The target is an Rhs family protein from Proteus mirabilis.

Target sequence: MGTENHYDYDATGQLVGITDAGERHILLRRNRRGQVIARRDPAGHWLHFHYDTFGRMQALENEQGEQYRFEYDALHRLTDEHDLIGQQKHYQYDVMGNVTQIKTTPGPCVDTPIPLSPQVTTFGYDKVGRLLFRENADYRTEYLYQPLSVTLRPSPHGGMA

Starting minibinder sequence: MSFNNLQFLLVKEFFESKGYEVEAEIDPDSGEKRLKLKNKKTGKVVYYTYQEAYNLYLTLKMP

In silico complex, binder last:
């Protein structure tokens, strides 16, 4: 029934719209390459998306020209994000390429009764690279998988890394 | 390889919360990794590269 999101697709099967339970519509505009270059929220405001020559999200931009930016290293791994209010995220990786830590640094103009400090989220993985937990000062999320056997099979999320 | 297991899990959790099944697989024609997104309500299937799926996730996750 209408208590769930409804999704609209174009003739090629690509997502172009979302209608929530309150009949609020989100529209997605795509370029010829199929990349989403704009999203219109239910109030009619547009968010624009910019991609680098590798097809990676480089920035998103609101109607005021303010940008959320993404930075990558030479191995094409996301290293930094800078949000619209000055919050920064920095990513650390292990030798296998798994994210082990995200450090979130508050923006300079945060107006709160309690000063915000950097937040650190850590991540742990099993031998085949499946995420076992993520943890910060407030909570820990744990992930459970079937017990490993002598003959491992690939999981849907590529756990044979 | 730019797509890591955390990015996969974030994409999977997001789209599963929206009524999709998300599976990683190997494209039999190209041999490259891809994500299969199946809308559980309609049965419609769409395939994305990891970069396409992560880009889509970012476009939808942002407030």
């Amino acid at each position: 029934m209408g208590t769930e999101n409804h999704y609209d697709y174009d003739a090629t099967g690509q997502l172009v719209g979302i209608t929530d339970a309150g009949e609020r519509h989100i529209l997605l505009r795509r370029n010829r390459r199929g990349q989403v270059i704009a999203r219109r929220d239910p109030a009619g405001h547009w968010l624009h998306f910019h991609y680098d020559t590798f097809g990676r999200m480089q920035a998103l931009e609101n109607e005021q020209g303010e940008q959320y930016r993404f930075e990558y290293d030479a191995l094409h791994r996301l290293t930094d994000e800078h949000d619209l209010i000055g919050q920064q995220k920095h990513y650390q990786y292990d030798v296998m390429g798994n994210v082990t830590q995200i450090k979130t640094t508050p923006g300079p103009c945060v107006d709160t009764p309690i000063p915000l400090s950097p937040q650190v989220t850590t991540f742990g993985y099993d031998k085949v690279g499946r995420l076992l937990f993520r943890e910060n000062a407030d909570y820990r999320t744990e992930y459970l998988y079937q017990p490993l056997s002598v003959t491992l099979r690939p999981s849907p999320h590529g756990g044979m890394a | 390889m730019s797509f890591n297991n955390l990015q996969f899990l974030l994409v999977k959790e997001f789209f599963e919360s929206k009524g999709y099944e998300v599976e990683a697989e190997i494209d039999p024609d190209s041999g490259e990794k891809r994500l299969k997104l199946k809308n559980k309500k309609t049965g419609k299937v769409v395939y994305y590269t990891y970069q396409e799926a992560y880009n889509l996730y970012l476009t939808l996750k942002m407030p």

All structures and outcomes here are computed predictions, and no binding has been measured.

The first candidate combines N4D, in a binder loop, with F8W, in helix 1, and performs about as well as the starting design in silico. Asn4 only grazes target Tyr93, Gly97 and Val99, whereas Asp4 settles against Val99. Neither aromatic residue at position 8 holds a contact, and binder Ser2 leaves target His76. The starting design remains the incumbent, the best so far and the base for the next mutation.

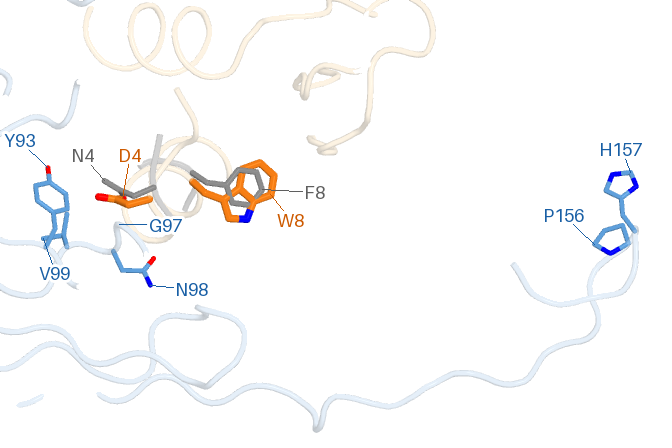
N4D and F8W, with old side chains gray, new ones orange, and target residues, including Tyr93, Gly97 and Val99, blue. Throughout, dashed lines are the polar contacts of just the one model drawn; some don't hold up in repeat predictions, and the text doesn't count them.

K44I, in strand 3, leaves predicted binding essentially unchanged. Lysine and isoleucine both rest against target Tyr9, suggesting that either hydrocarbon chain can serve the ring. Binder Ser2 again loses target His76, and the mutation is not kept.

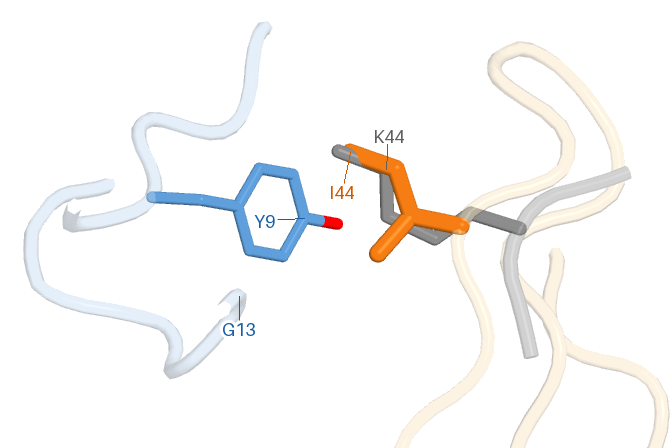
K44I beside target Tyr9 and Gly13.

With Q51E, in helix 2, the modelled interface deteriorates. Gln51 lies against target Gly55 and Arg56, but Glu51 keeps only Gly55. A glutamate near an arginine might seem attractive, yet no salt bridge forms. Although binder Asn4 gains a contact with target Tyr93, the incumbent stays.

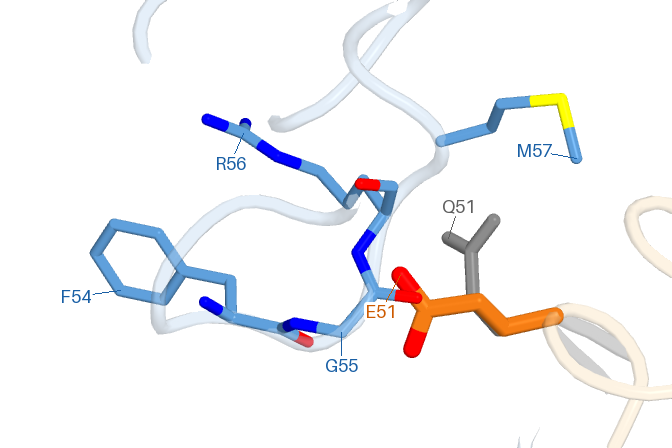
Q51E with target Phe54, Gly55, Arg56 and Met57.

Pairing L6F, in helix 1, with T59I, in helix 2, gives a candidate that outperforms the incumbent in silico. Phe6 retains leucine's contacts with target Val99 and Phe123 and also reaches Ile102. Ile59 preserves threonine's packing against target Val36 and Phe49 and its backbone hydrogen bond to Arg39, while adding packing against Arg39 and Met57. Both mutations plausibly cover more hydrophobic surface, though their contributions cannot be separated. This candidate becomes the incumbent.

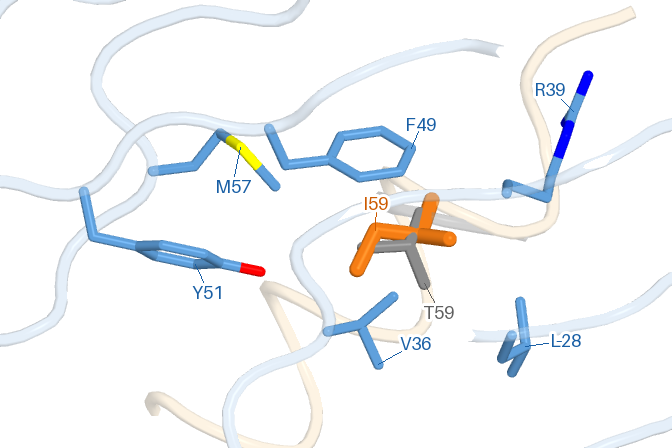
T59I among target Val36, Arg39, Phe49 and Met57.

Y20F, in strand 1, together with I59W is predicted to weaken binding greatly. Phe20 still meets target Tyr7 but lacks the hydroxyl that bonded to Tyr9. Trp59 trades packing against target Arg39 for packing and a hydrogen bond with Tyr51. Meanwhile, binder Asn55 loses target Tyr51 and binder Leu60 loses target Leu28, so the bulky indole may be displacing its neighbours. Neither mutation is retained.

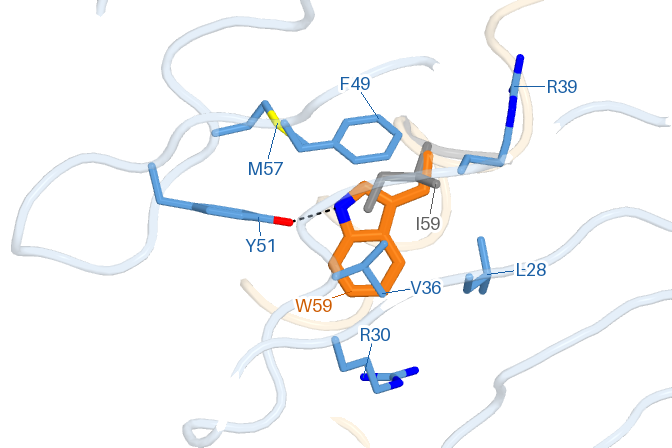
I59W with target Leu28, Val36, Arg39, Phe49, Tyr51 and Met57.

The candidate carrying V46W, in strand 3, and Y54M, in helix 2, is a poorer predicted binder. Trp46 adds a hydrogen bond to target Tyr9, which valine simply leaned against, and position 54 only brushes target Leu78 either way. However, the binder shifts. Its Asn4 and Phe6 find new contacts, while its Lys18, Tyr20 and Lys44 lose interactions with target Tyr7 or Tyr9. The local gain seems to cost more than it brings, and the incumbent stands.

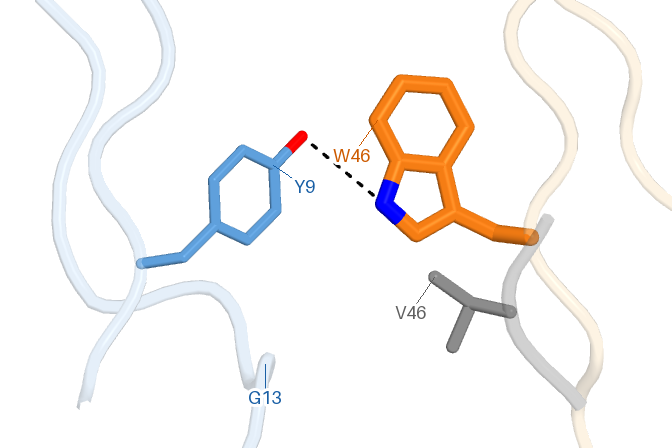
V46W next to target Tyr9 and Gly13.

K41H, in a loop, makes little difference in silico. Histidine stays against target Glu4 but gives up lysine's salt bridge, which suggests that this charge pair contributes little. Lys41 is kept.

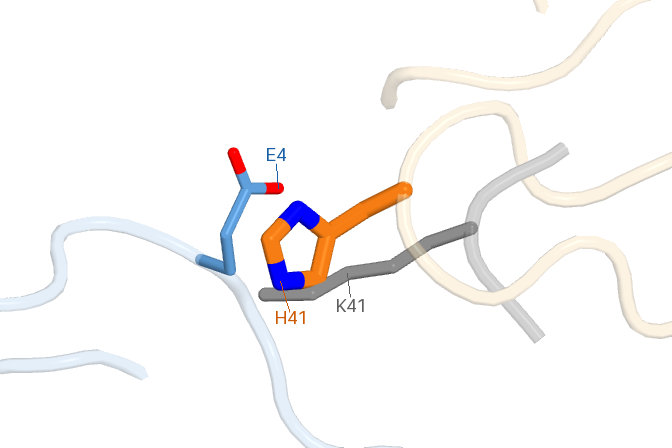
K41H and target Glu4.

When I59M and L60W are combined in helix 2, the modelled interface deteriorates sharply. Met59 keeps target Phe49 and the backbone bond to Arg39 but loses the rest of isoleucine's packing. Binder Leu60 sat against target Ile18 and Leu28, whereas Trp60 lies against Arg39. The binder moves, its Lys18 and Tyr20 release target Tyr7, and its Lys61 pairs with target Glu81 close to the like-charged Lys89. Lost hydrophobic packing is a likely cause, and both mutations are dropped.

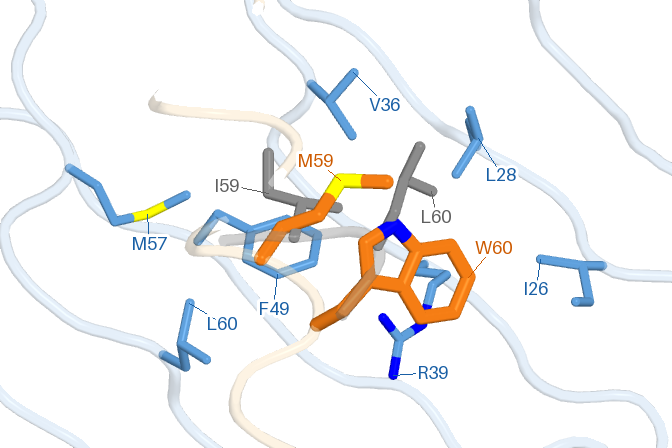
I59M and L60W with target Leu28, Val36, Arg39, Phe49 and Met57.

Q7N, in helix 1, and P63V, at the C-terminus, together underperform by a wide margin in silico. Position 7 hardly reaches target Leu78 before or after. Pro63 makes a backbone hydrogen bond to target Arg39, which Val63 merely skims. Proline's rigid ring may help position the tail, although neither mutation is tested alone. The incumbent is unchanged.

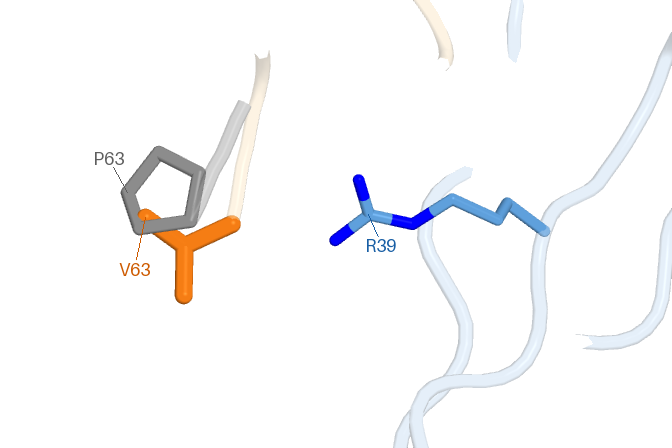
P63V near target Arg39.

N4G with I59K yields a far poorer predicted binder. No reliable bound arrangement emerges, so the new contacts cannot be read. Asn4 had only a glancing contact with target Gly97, while Ile59 nestled among target Val36, Phe49 and Met57. Placing a charge in that hydrophobic patch is the likelier problem, though glycine's flexibility could contribute. The pair is discarded.

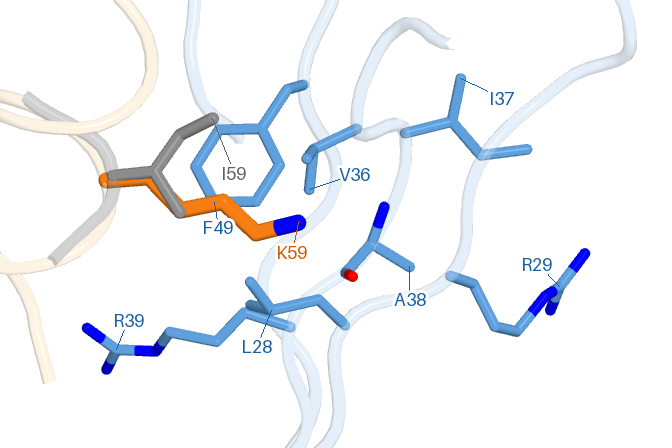
I59K laid onto the earlier design's pose, with target Leu28, Val36, Arg39 and Phe49.

The adjacent loop mutations K18G and G19D are predicted to strengthen binding. Position 18 loses its backbone hydrogen bond to target Tyr7, but Asp19 both bonds to and rests against that tyrosine, where Gly19 had no lasting contact. Moving the glycine may let the loop present the aspartate to the ring. Binder Asn55 also loses its bond to the backbone of target Met57. Both mutations enter the incumbent.

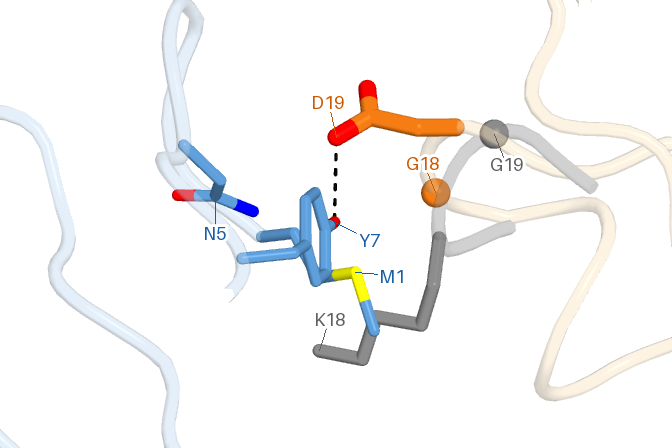
K18G and G19D with target Met1, Asn5 and Tyr7.

Y20V comes out about level with the new incumbent in silico. Valine maintains contact with target Tyr7 but cannot make tyrosine's hydrogen bond to Tyr9. Its neighbours appear to compensate: binder Gly18 bonds to target Tyr7 as Asp19 lets go, and binder Val46 meets target Tyr9. Tyr20 stays.

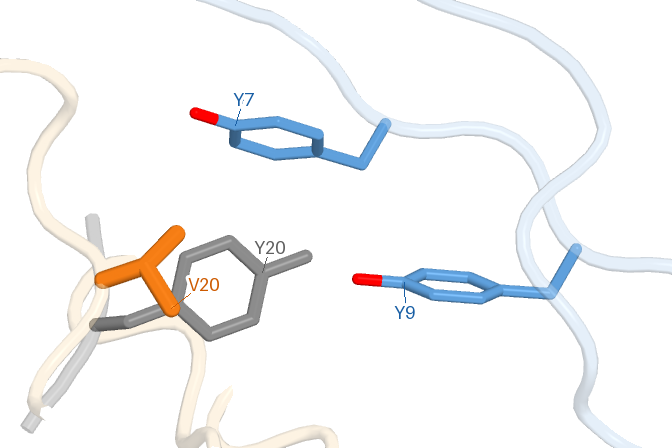
Y20V beside target Tyr7 and Tyr9.

Introducing N5E and F6E into helix 1 makes the modelled interface deteriorate severely. Asn5 bonded to the backbone of target Gly129, and Phe6 covered target Val99, Ile102 and Phe123. Neither glutamate holds any contact. The binder shifts, breaking the salt bridge between its Glu13 and target Arg134. This largely nonpolar surface probably cannot repay the cost of stripping water from carboxylates, and the candidate is set aside.

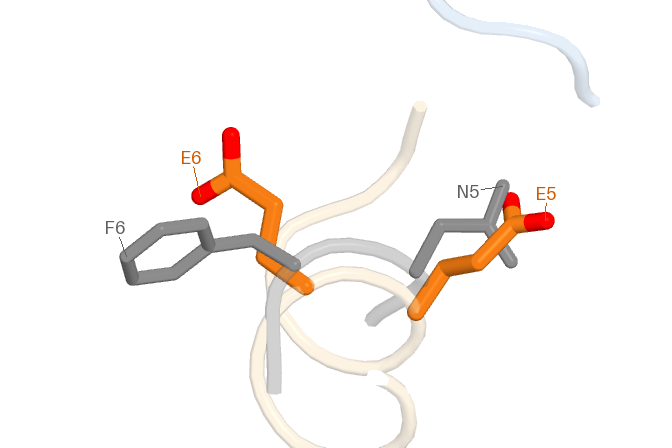
N5E and F6E, with the old binder laid onto the new pose and no target residue close enough to draw.

E13A, in helix 1, plus I59L underperforms heavily in silico. Alanine removes the salt bridge to target Arg134. Leu59 keeps most of isoleucine's contacts, including the backbone bond to target Arg39, but no longer packs against that arginine. Farther away, binder Asp19 loses its bond to target Tyr7, and binder Lys44 leaves target Tyr9. Either the missing charge or the altered branching could be responsible, and neither is carried forward.

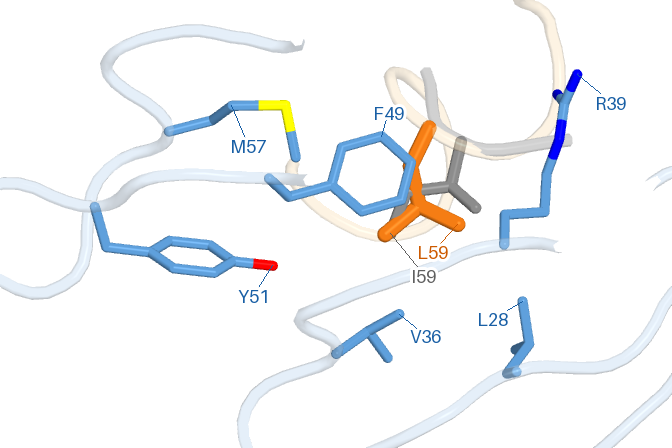
I59L among target Val36, Arg39, Phe49 and Met57.

N55D, in helix 2, is predicted to leave binding much as it was. Asn55 touches target Tyr51 and bonds to the backbone of Gly55, while Asp55 lies against target Met57 instead. Binder Gln51 loses target Arg56, but binder Lys41 and Leu56 pick up target Glu4 and Leu15, respectively, perhaps balancing the losses. The incumbent keeps Asn55.

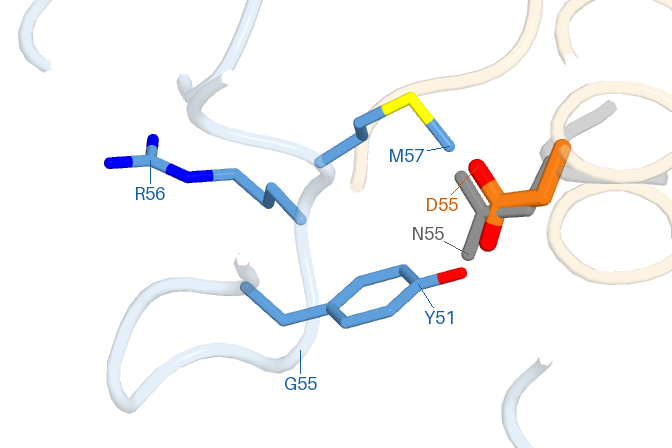
N55D with target Tyr51, Gly55, Arg56 and Met57.

With L58F, also in helix 2, the modelled interface improves. Leucine contacts target Met57 and Phe70, and phenylalanine extends that reach to target Leu60 and Tyr68. The larger ring probably fills this aromatic and aliphatic patch more completely. The gain comes even though binder Met62 cedes target Tyr68 and binder Tyr20 loses its bond to target Tyr9. Phe58 joins the incumbent.

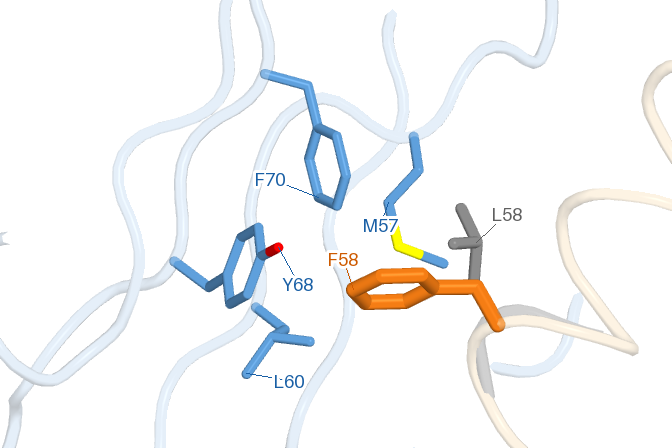
L58F with target Met57, Leu60, Tyr68 and Phe70.

N55T produces a much poorer predicted binder. Threonine holds on to target Tyr51 but loses the Met57 packing and Gly55 backbone bond that asparagine makes in this incumbent. Elsewhere, binder Tyr20 and Gln51 gain hydrogen bonds, while binder Asn39 and Lys44 lose some packing. Aspartate gave up the same Gly55 bond without penalty in the previous incumbent, so that loss alone does not explain the result. Threonine's branched shape may fit poorly here. Asn55 remains.

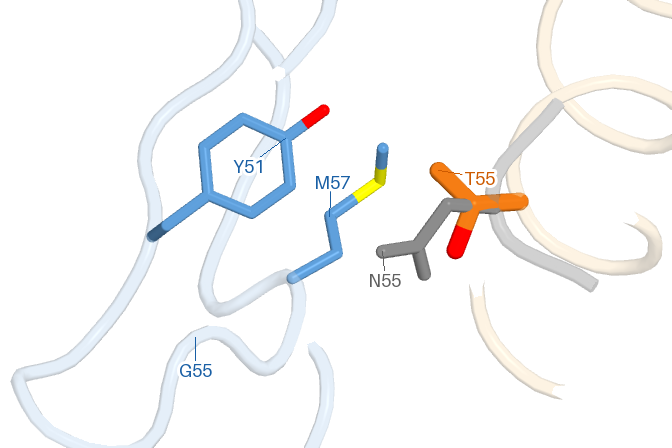
N55T beside target Tyr51, Gly55 and Met57.

S2M, in the N-terminal loop, combined with F58P is predicted to weaken binding drastically. Ser2 touched target Arg77 and Phe58 covered the patch around target Phe70, but the mutant cannot be placed on the target with confidence. Proline removes the aromatic ring and lacks the backbone hydrogen that a helix needs, making it the likelier culprit, though it is not tested alone. Both mutations are rejected.

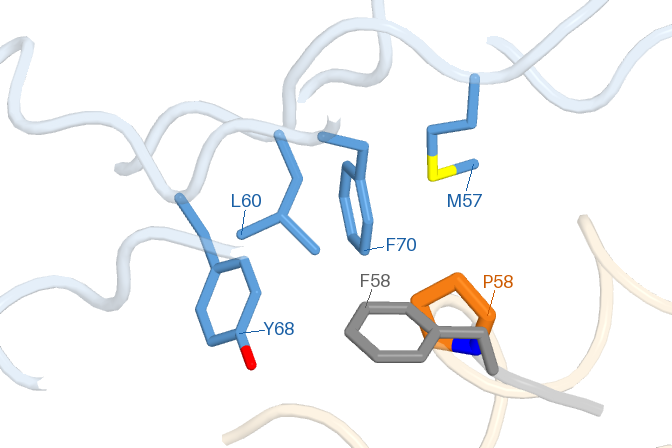
F58P with target Met57, Leu60, Tyr68 and Phe70.

The best design overall carries L6F, K18G, G19D, L58F and T59I. It far outperforms the starting design in silico, and its interface is predicted with confidence.

Final sequence: MSFNNFQFLLVKEFFESGDYEVEAEIDPDSGEKRLKLKNKKTGKVVYYTYQEAYNLYFILKMP

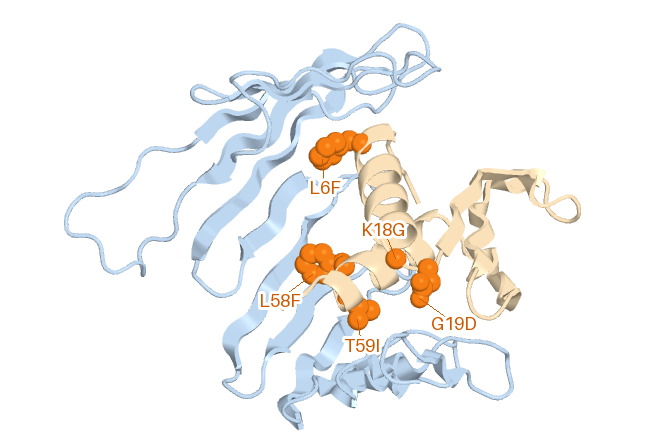
The whole final complex, with the target pale blue, the binder pale orange and side chains that differ from the start as orange spheres.

Against this target, the predictions favor closely fitted hydrophobic side chains on both binder helices. Helix 2 does best with phenylalanine at 58, facing target Met57, Leu60, Tyr68 and Phe70, isoleucine at 59, facing target Val36, Arg39, Phe49 and Met57, and leucine at 60, facing target Ile18 and Leu28. On helix 1, the favored design sets Phe6 against target Val99, Ile102 and Phe123, and the unvaried Leu9 against target Leu131 and Tyr143.

Around these patches, the predictions favor keeping binder Asn5 and Asn55, which bond to the target backbone, and a tail ending in Pro63 that offers its own backbone to target Arg39. They also favor a Gly18–Asp19 loop beside target Tyr7. Binder positions 20, 41 and 44 each tolerate a substitution without gaining from it.

The changes to avoid, by these predictions, are glutamate at 51, threonine at 55 and, on the less certain evidence of paired mutations, charges at 5, 6 or 59, proline at 58, tryptophan at 46 or 60, and removal of Glu13 or Pro63. Every candidate that replaces Ile59 fares far worse in silico, even with another hydrophobic residue. Each also carries a second mutation, but together they suggest that shape matters there as well as hydrophobicity.